# Fitting a minibinder to ribosome-binding factor A

This site on bacterial ribosome-binding factor A posed a problem of mixed chemistry. Along one helix and the nearby strands, hydrophobic side chains lay among acidic and basic ones, so an 81-residue minibinder had to cover greasy patches while accommodating the charges beside them.

Target: MPKRAEQIAEVIQRKLNDFFIREIEFPRDSLVTITNVRVTPDLKHAILLLSILPITKTGTVLKIITKRLGQARRFLSQQLTARQCPELKLAVDDFALKNRKIEKLLADIKKPESLN

Starting binder: SPEEERRVRAAISRVAKKFERLKRSRDPRSIRIIEEILSELRALLSSISPSNPKRRLIRELIEIFEDLLPFEEELVEFLNQ

Folding the sequences together gives this model.
Amino acid sequence: MPKRAEQIAEVIQRKLNDFFIREIEFPRDSLVTITNVRVTPDLKHAILLLSILPITKTGTVLKIITKRLGQARRFLSQQLTARQCPELKLAVDDFALKNRKIEKLLADIKKPESLN
Amino acid sequence: SPEEERRVRAAISRVAKKFERLKRSRDPRSIRIIEEILSELRALLSSISPSNPKRRLIRELIEIFEDLLPFEEELVEFLNQ
Repeated sequence: MPKRAEQIAEVIQRKLNDFFIREIEFPRDSLVTITNVRVTPDLKHAILLLSILPITKTGTVLKIITKRLGQARRFLSQQLTARQCPELKLAVDDFALKNRKIEKLLADIKKPESLN
Repeated sequence: SPEEERRVRAAISRVAKKFERLKRSRDPRSIRIIEEILSELRALLSSISPSNPKRRLIRELIEIFEDLLPFEEELVEFLNQ
């Protein structure tokens, strides 16, 4: 990702996590975080990667955020000042689940064969 | 074999260190670091016996890291729709 797009992605991630905390009511006992933002080189589009726990609330959370994407983009536009504000899209980040699987596999591969 | 076990442990230790680097990087889906990990794992797989019982686990690990790469490519395509 180009340096300018990376800088904008970091701002988007920080500002929109703030917006989510302050402005969106998520289901009780859910945790919603923007874990990564990917911005196109032309700075016109951004994908927000979302970590949603418990995973069973993913559909509900996506609907809630989708309804508020216009508001989120307007907020972001005010934060970016003289910069172009990208259009926003959502994707689910299952990186935490993949991390757990990776760590388990690494541990299992290290186990001595003779102890099974 | 004892030599294969040592090779497996050494390679997996290097992969674990690279995975920690990946988790700490500014881009935790860095294509560069993921490709370094995949290169190590594929080299390991070709250096051990086809009957080694850990081949399945090593293949599973490769598949997870490969899923990280295609996921980034799919996101780029998604942005261009």

All structures and outcomes here were computed, not measured. Replacements were made in the binder, and each mutant was compared with the parent, the best design up to that point.

## 1. R29E and I64V

The calculation for R29E with I64V gave essentially unaltered binding. Reversing the charge in helix 2 removed a salt bridge to target D93, but also an unfavorable approach to target K98, so the effects may have cancelled. In helix 3, the smaller valine still reached target K98, K101 and I102. The parent stayed.

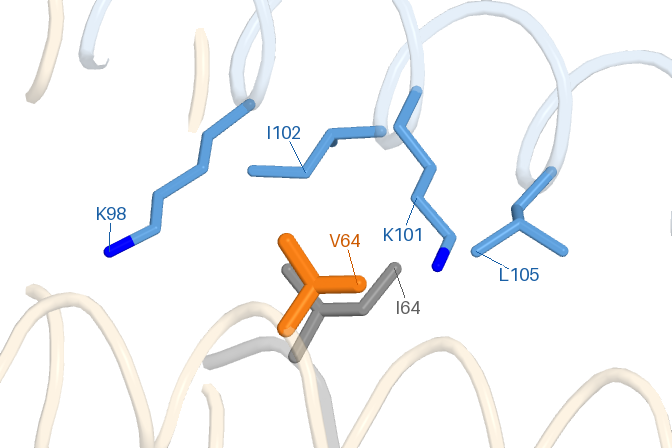
I64V beside target K98, K101, I102 and L105, with the old side chain gray, the new one orange and the target blue. These views use one predicted model apiece and draw its polar contacts as dashes; the text counts only contacts that most of the models share.

## 2. R9L and F19L

For predicted binding, R9L with F19L was neutral. In helix 1, leucine 9 traded a hydrogen bond to the backbone of target K110 for packing against that residue. Leucine 19 only grazed target N99 and I102, where the larger ring had rested. Neither replacement was kept.

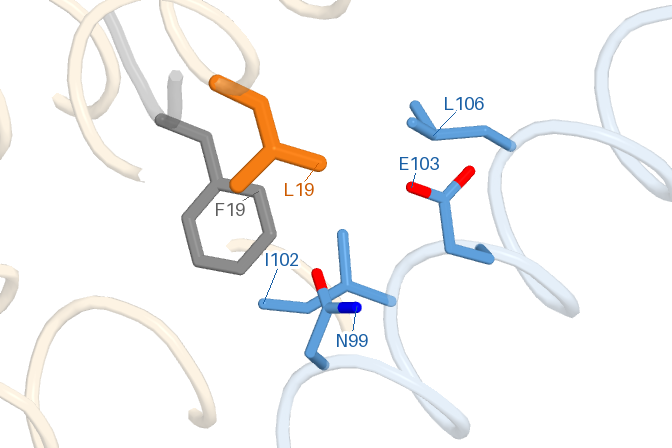
F19L near target N99, I102, E103 and L106.

## 3. I12V and N52T

The I12V and N52T changes made little difference to modelled binding. Valine, one carbon shorter, preserved helix 1's contacts with target L106, I109 and K110. Binder loop position 52 had no steady partner either way. The parent stood.

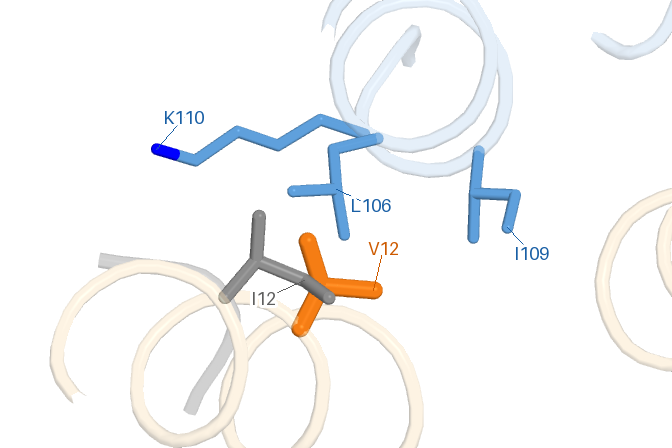
I12V against target L106, I109 and K110.

## 4. R26K

R26K likely left complex formation unaffected and was not retained. The binder's loop arginine had formed a salt bridge with target E10. Lysine instead lay against E10 and hydrogen-bonded to target Q13 and N36, perhaps an even exchange.

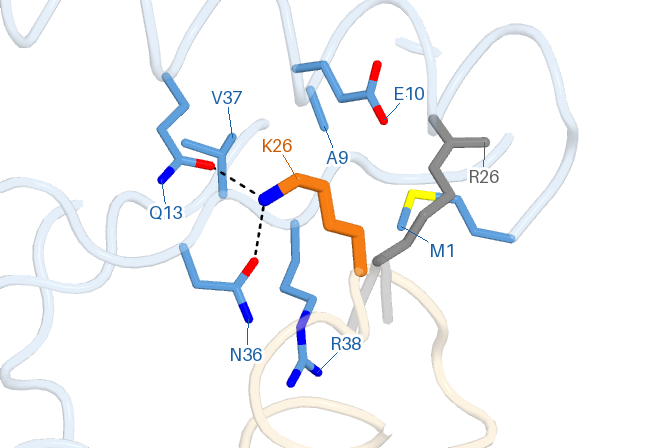
R26K near target E10, Q13 and N36, with the old binder laid onto the new pose.

## 5. R26K and L79M

Compared with the parent, R26K with L79M was predicted to preserve affinity. This time the lysine found no steady partner. At the end of helix 3, flexible methionine kept target T40 and I47 while exchanging H45 for R38 and V39. Both replacements were set aside.

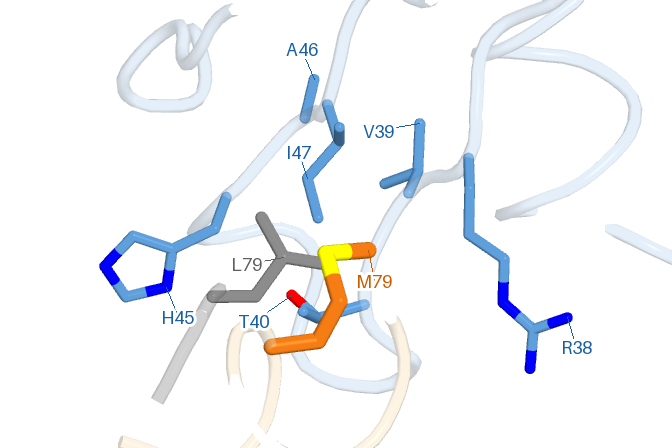
L79M among target R38, V39, T40, H45 and I47.

## 6. F19L and I58L

Computed binding for F19L with I58L was about the same. Leucine 19 again made only glancing contact, while leucine 58 in helix 3 settled more firmly against target I109. The pose also shifted, blurring their separate effects. The parent remained.

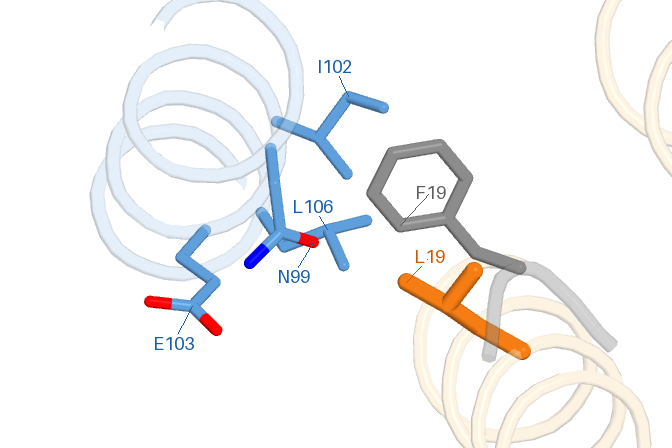
F19L near target N99, I102, E103 and L106.

## 7. L75F and L79E

L75F with L79E was neutral for predicted binding and was dropped. Phenylalanine maintained helix 3's hydrophobic contact with target I47. Glutamate gave up the leucine's contacts with target T40, H45 and I47, suggesting that these were dispensable here.

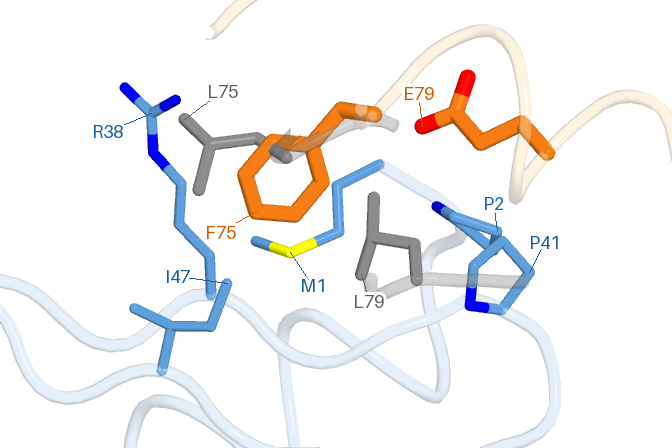
L75F and L79E near target R38, P41 and I47, with the old binder laid onto the new pose.

## 8. L61I

The L61I change had no clear effect on modelled binding. Moving the side chain's branch point kept helix 3 against target L105 and L106 while swapping I102 for I109. Either isomer seemed to suit this hydrophobic patch, and the parent kept its leucine.

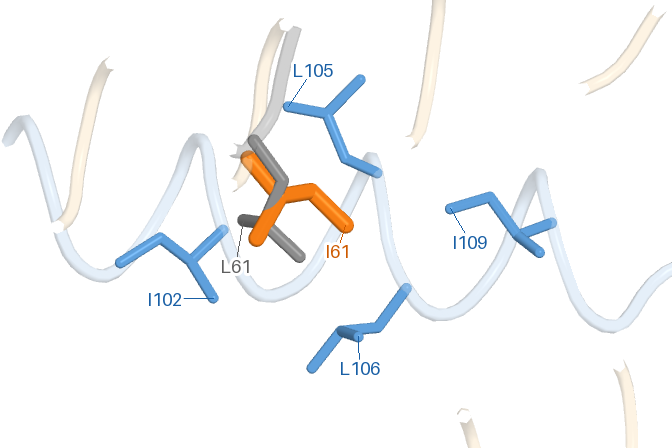
L61I facing target I102, L105, L106 and I109.

## 9. R26K and L75V

R26K with L75V likely left complex formation unchanged. Lysine again lacked a steady partner, and the short valine lost target I47 and merely brushed P41. The contacts did not explain why these losses were tolerated. The parent stayed.

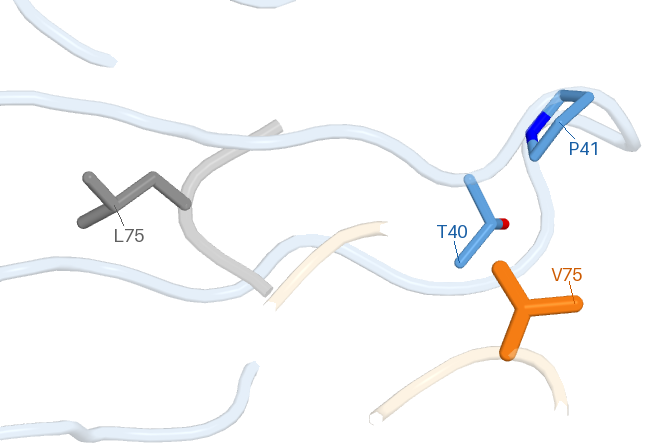
L75V near target T40 and P41, with the old binder laid onto the new pose.

## 10. A16S and R29E

A16S with R29E was predicted to match the parent's affinity. The helix 1 alanine had just grazed target L106, whereas serine's hydroxyl hydrogen-bonded to target K110. Glutamate 29 again lost both the salt bridge and the like-charge encounter. Neither was carried forward.

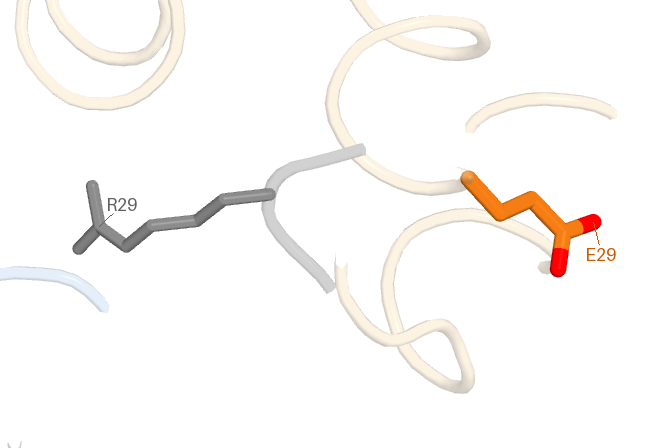
R29E, with the old binder laid onto the new pose and no target residue close enough to draw.

## 11. V15I and F71Q

The calculation for V15I with F71Q showed little change in binding. Binder position 15 remained at the fringe of target L106. In helix 3, polar glutamine abandoned the ring's hydrophobic contact with target L49, at no evident net cost. The parent stood.

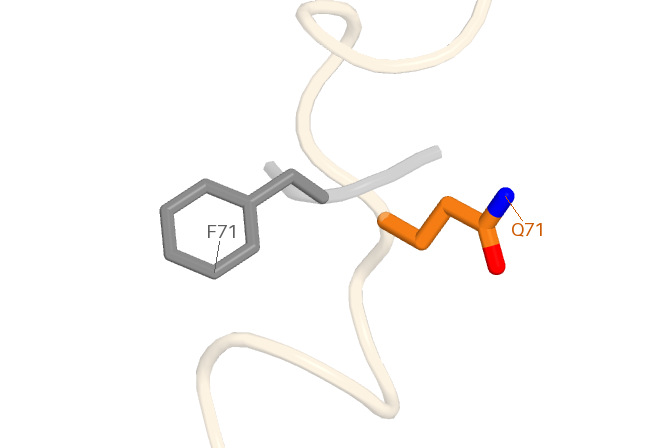
F71Q, with the old binder laid onto the new pose and no target residue close enough to draw.

## 12. S13Q

For predicted binding, S13Q was neutral and was not kept. Although the pose shifted, the longer side chain on helix 1 only skimmed target K110, as serine had.

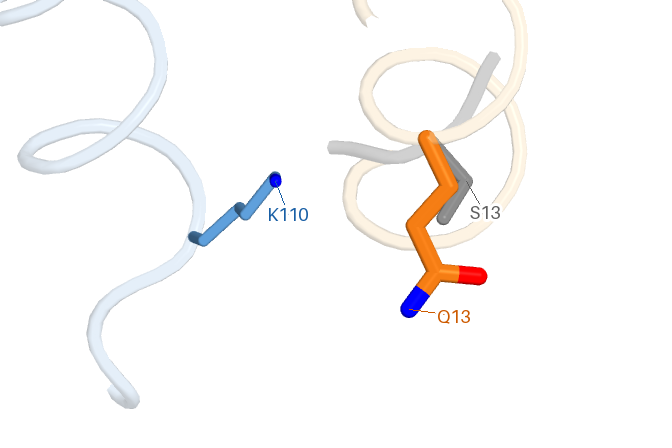
S13Q beside target K110.

## 13. D67E and L79M

The D67E and L79M changes helped modelled binding. Glutamate's extra carbon let helix 3 lie against target K98, a complementary charge that aspartate had scarcely reached. Methionine met target M1, R38, V39 and T40. Elsewhere, binder K23 hydrogen-bonded to target N99, and the backbone of binder S25 to target N36 and R38.

L79M had been neutral alongside R26K, which hinted at a role for D67E, but neither was tested alone. This mutant became the parent.

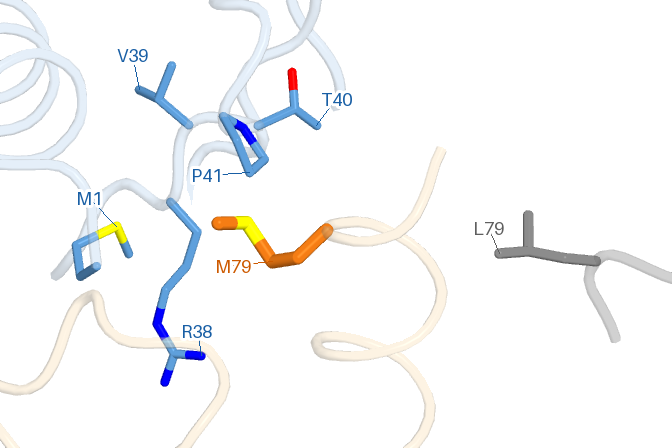
L79M near target M1, R38, V39 and T40, with the old binder laid onto the new pose.

## 14. R24K

R24K likely favored complex formation. Both basic side chains, at the end of helix 1, made only marginal contact with target N36, so the contacts did not explain the gain. The new parent carried R24K, D67E and L79M.

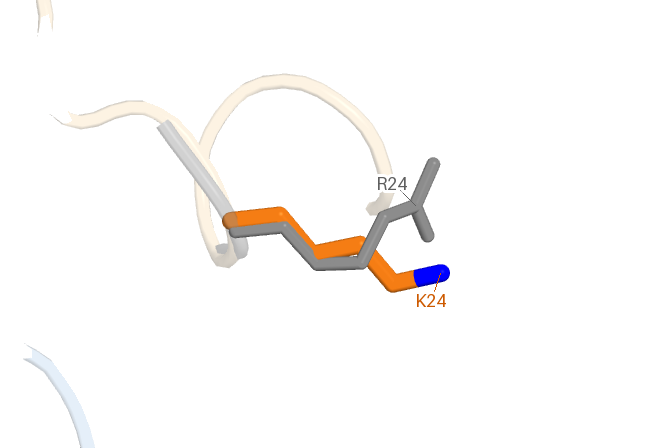
R24K, with no target residue close enough to draw.

## 15. S25E and K54H

Compared with the parent, S25E with K54H was predicted to reduce affinity. The binder's loop lost its backbone hydrogen bonds to target N36 and R38. In helix 3, histidine still touched target I109 but lost lysine's hydrogen bonds to the backbone of I109 and K111, plausibly through shorter reach. Either loss could have been responsible, and both replacements were discarded.

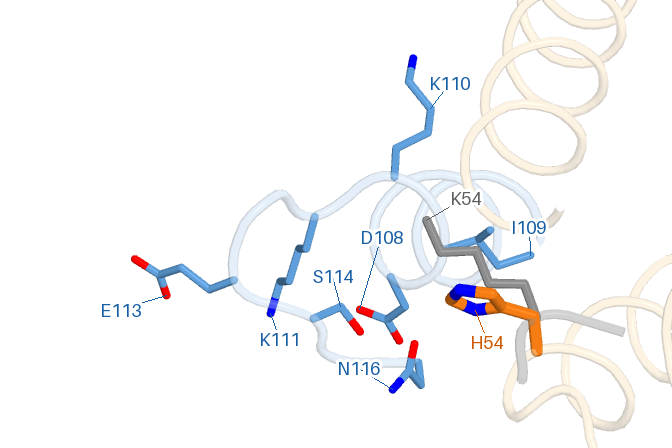
K54H near target D108, I109, K110 and K111.

## 16. A16S

Computed binding for A16S was far weaker. Serine again hydrogen-bonded to target K110, but binder K23, S25 and R26 lost contacts with target N99, R38 and E6, respectively. Since A16S had been tolerated alongside R29E in the starting design, the cost seemed to depend on context, perhaps on how this parent seated helix 1 and its loop. Alanine stayed.

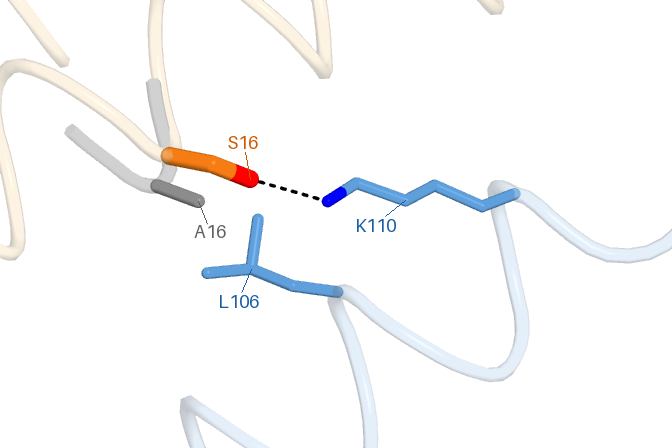
A16S beside target L106 and K110.

## 17. S39G and E72F

For predicted binding, S39G with E72F was beneficial. Position 39 in helix 2 had no steady target contact before or after. In helix 3, phenylalanine surrendered glutamate's salt bridge to target R38 but stayed against target F95, which binder F19 and K23 now also reached. A more hydrophobic enclosure of F95 was a plausible cause, though neither replacement was isolated. Both were kept.

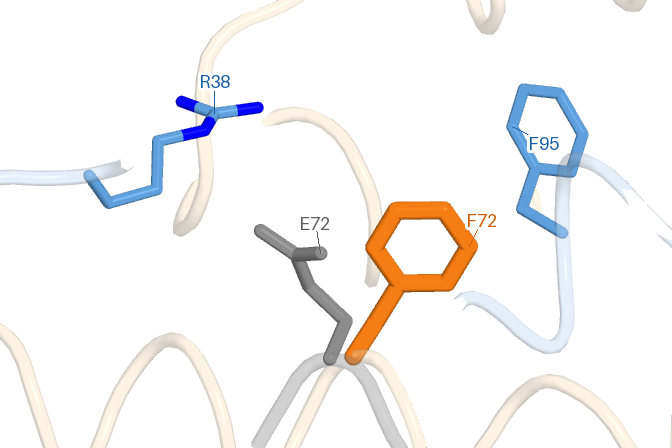
E72F beside target R38 and F95.

## The resulting design

The best design carried R24K, S39G, D67E, E72F and L79M. Its interface was confidently modelled, and its predicted binding was far better than the starting design's.

Final binder: SPEEERRVRAAISRVAKKFERLKKSRDPRSIRIIEEILGELRALLSSISPSNPKRRLIRELIEIFEELLPFFEELVEFMNQ

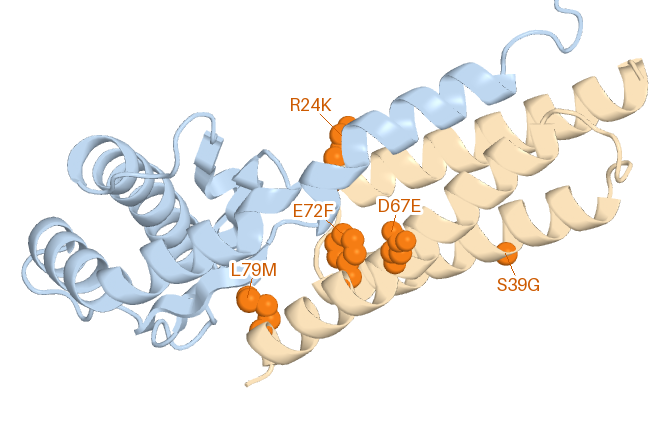
The final complex, with the target pale blue, the binder pale orange and the replaced side chains as orange spheres.

## What the target wanted

The predictions favored hydrophobic coverage of the target helix. Binder I12, L57, L61, I64 and F65 covered target I102, L105, L106 and I109, with conservative replacements tolerated at 12, 61 and 64. Binder F19, L22, L68, F71 and F72 surrounded target F95. Nonpolar L75, F78 and M79 lay along the target's strands, although positions 75 and 79 had been forgiving in the starting design.

Around this core, the favored design placed glutamate 67 against target K98, lysine 23 against target E103, and long basic side chains at 9 and 54 to reach the target's backbone. Lysine at 24 was preferred to arginine for reasons that remained unclear. The predictions argued against S25E combined with K54H, and against serine at 16 in the improved binder, despite its added hydrogen bond.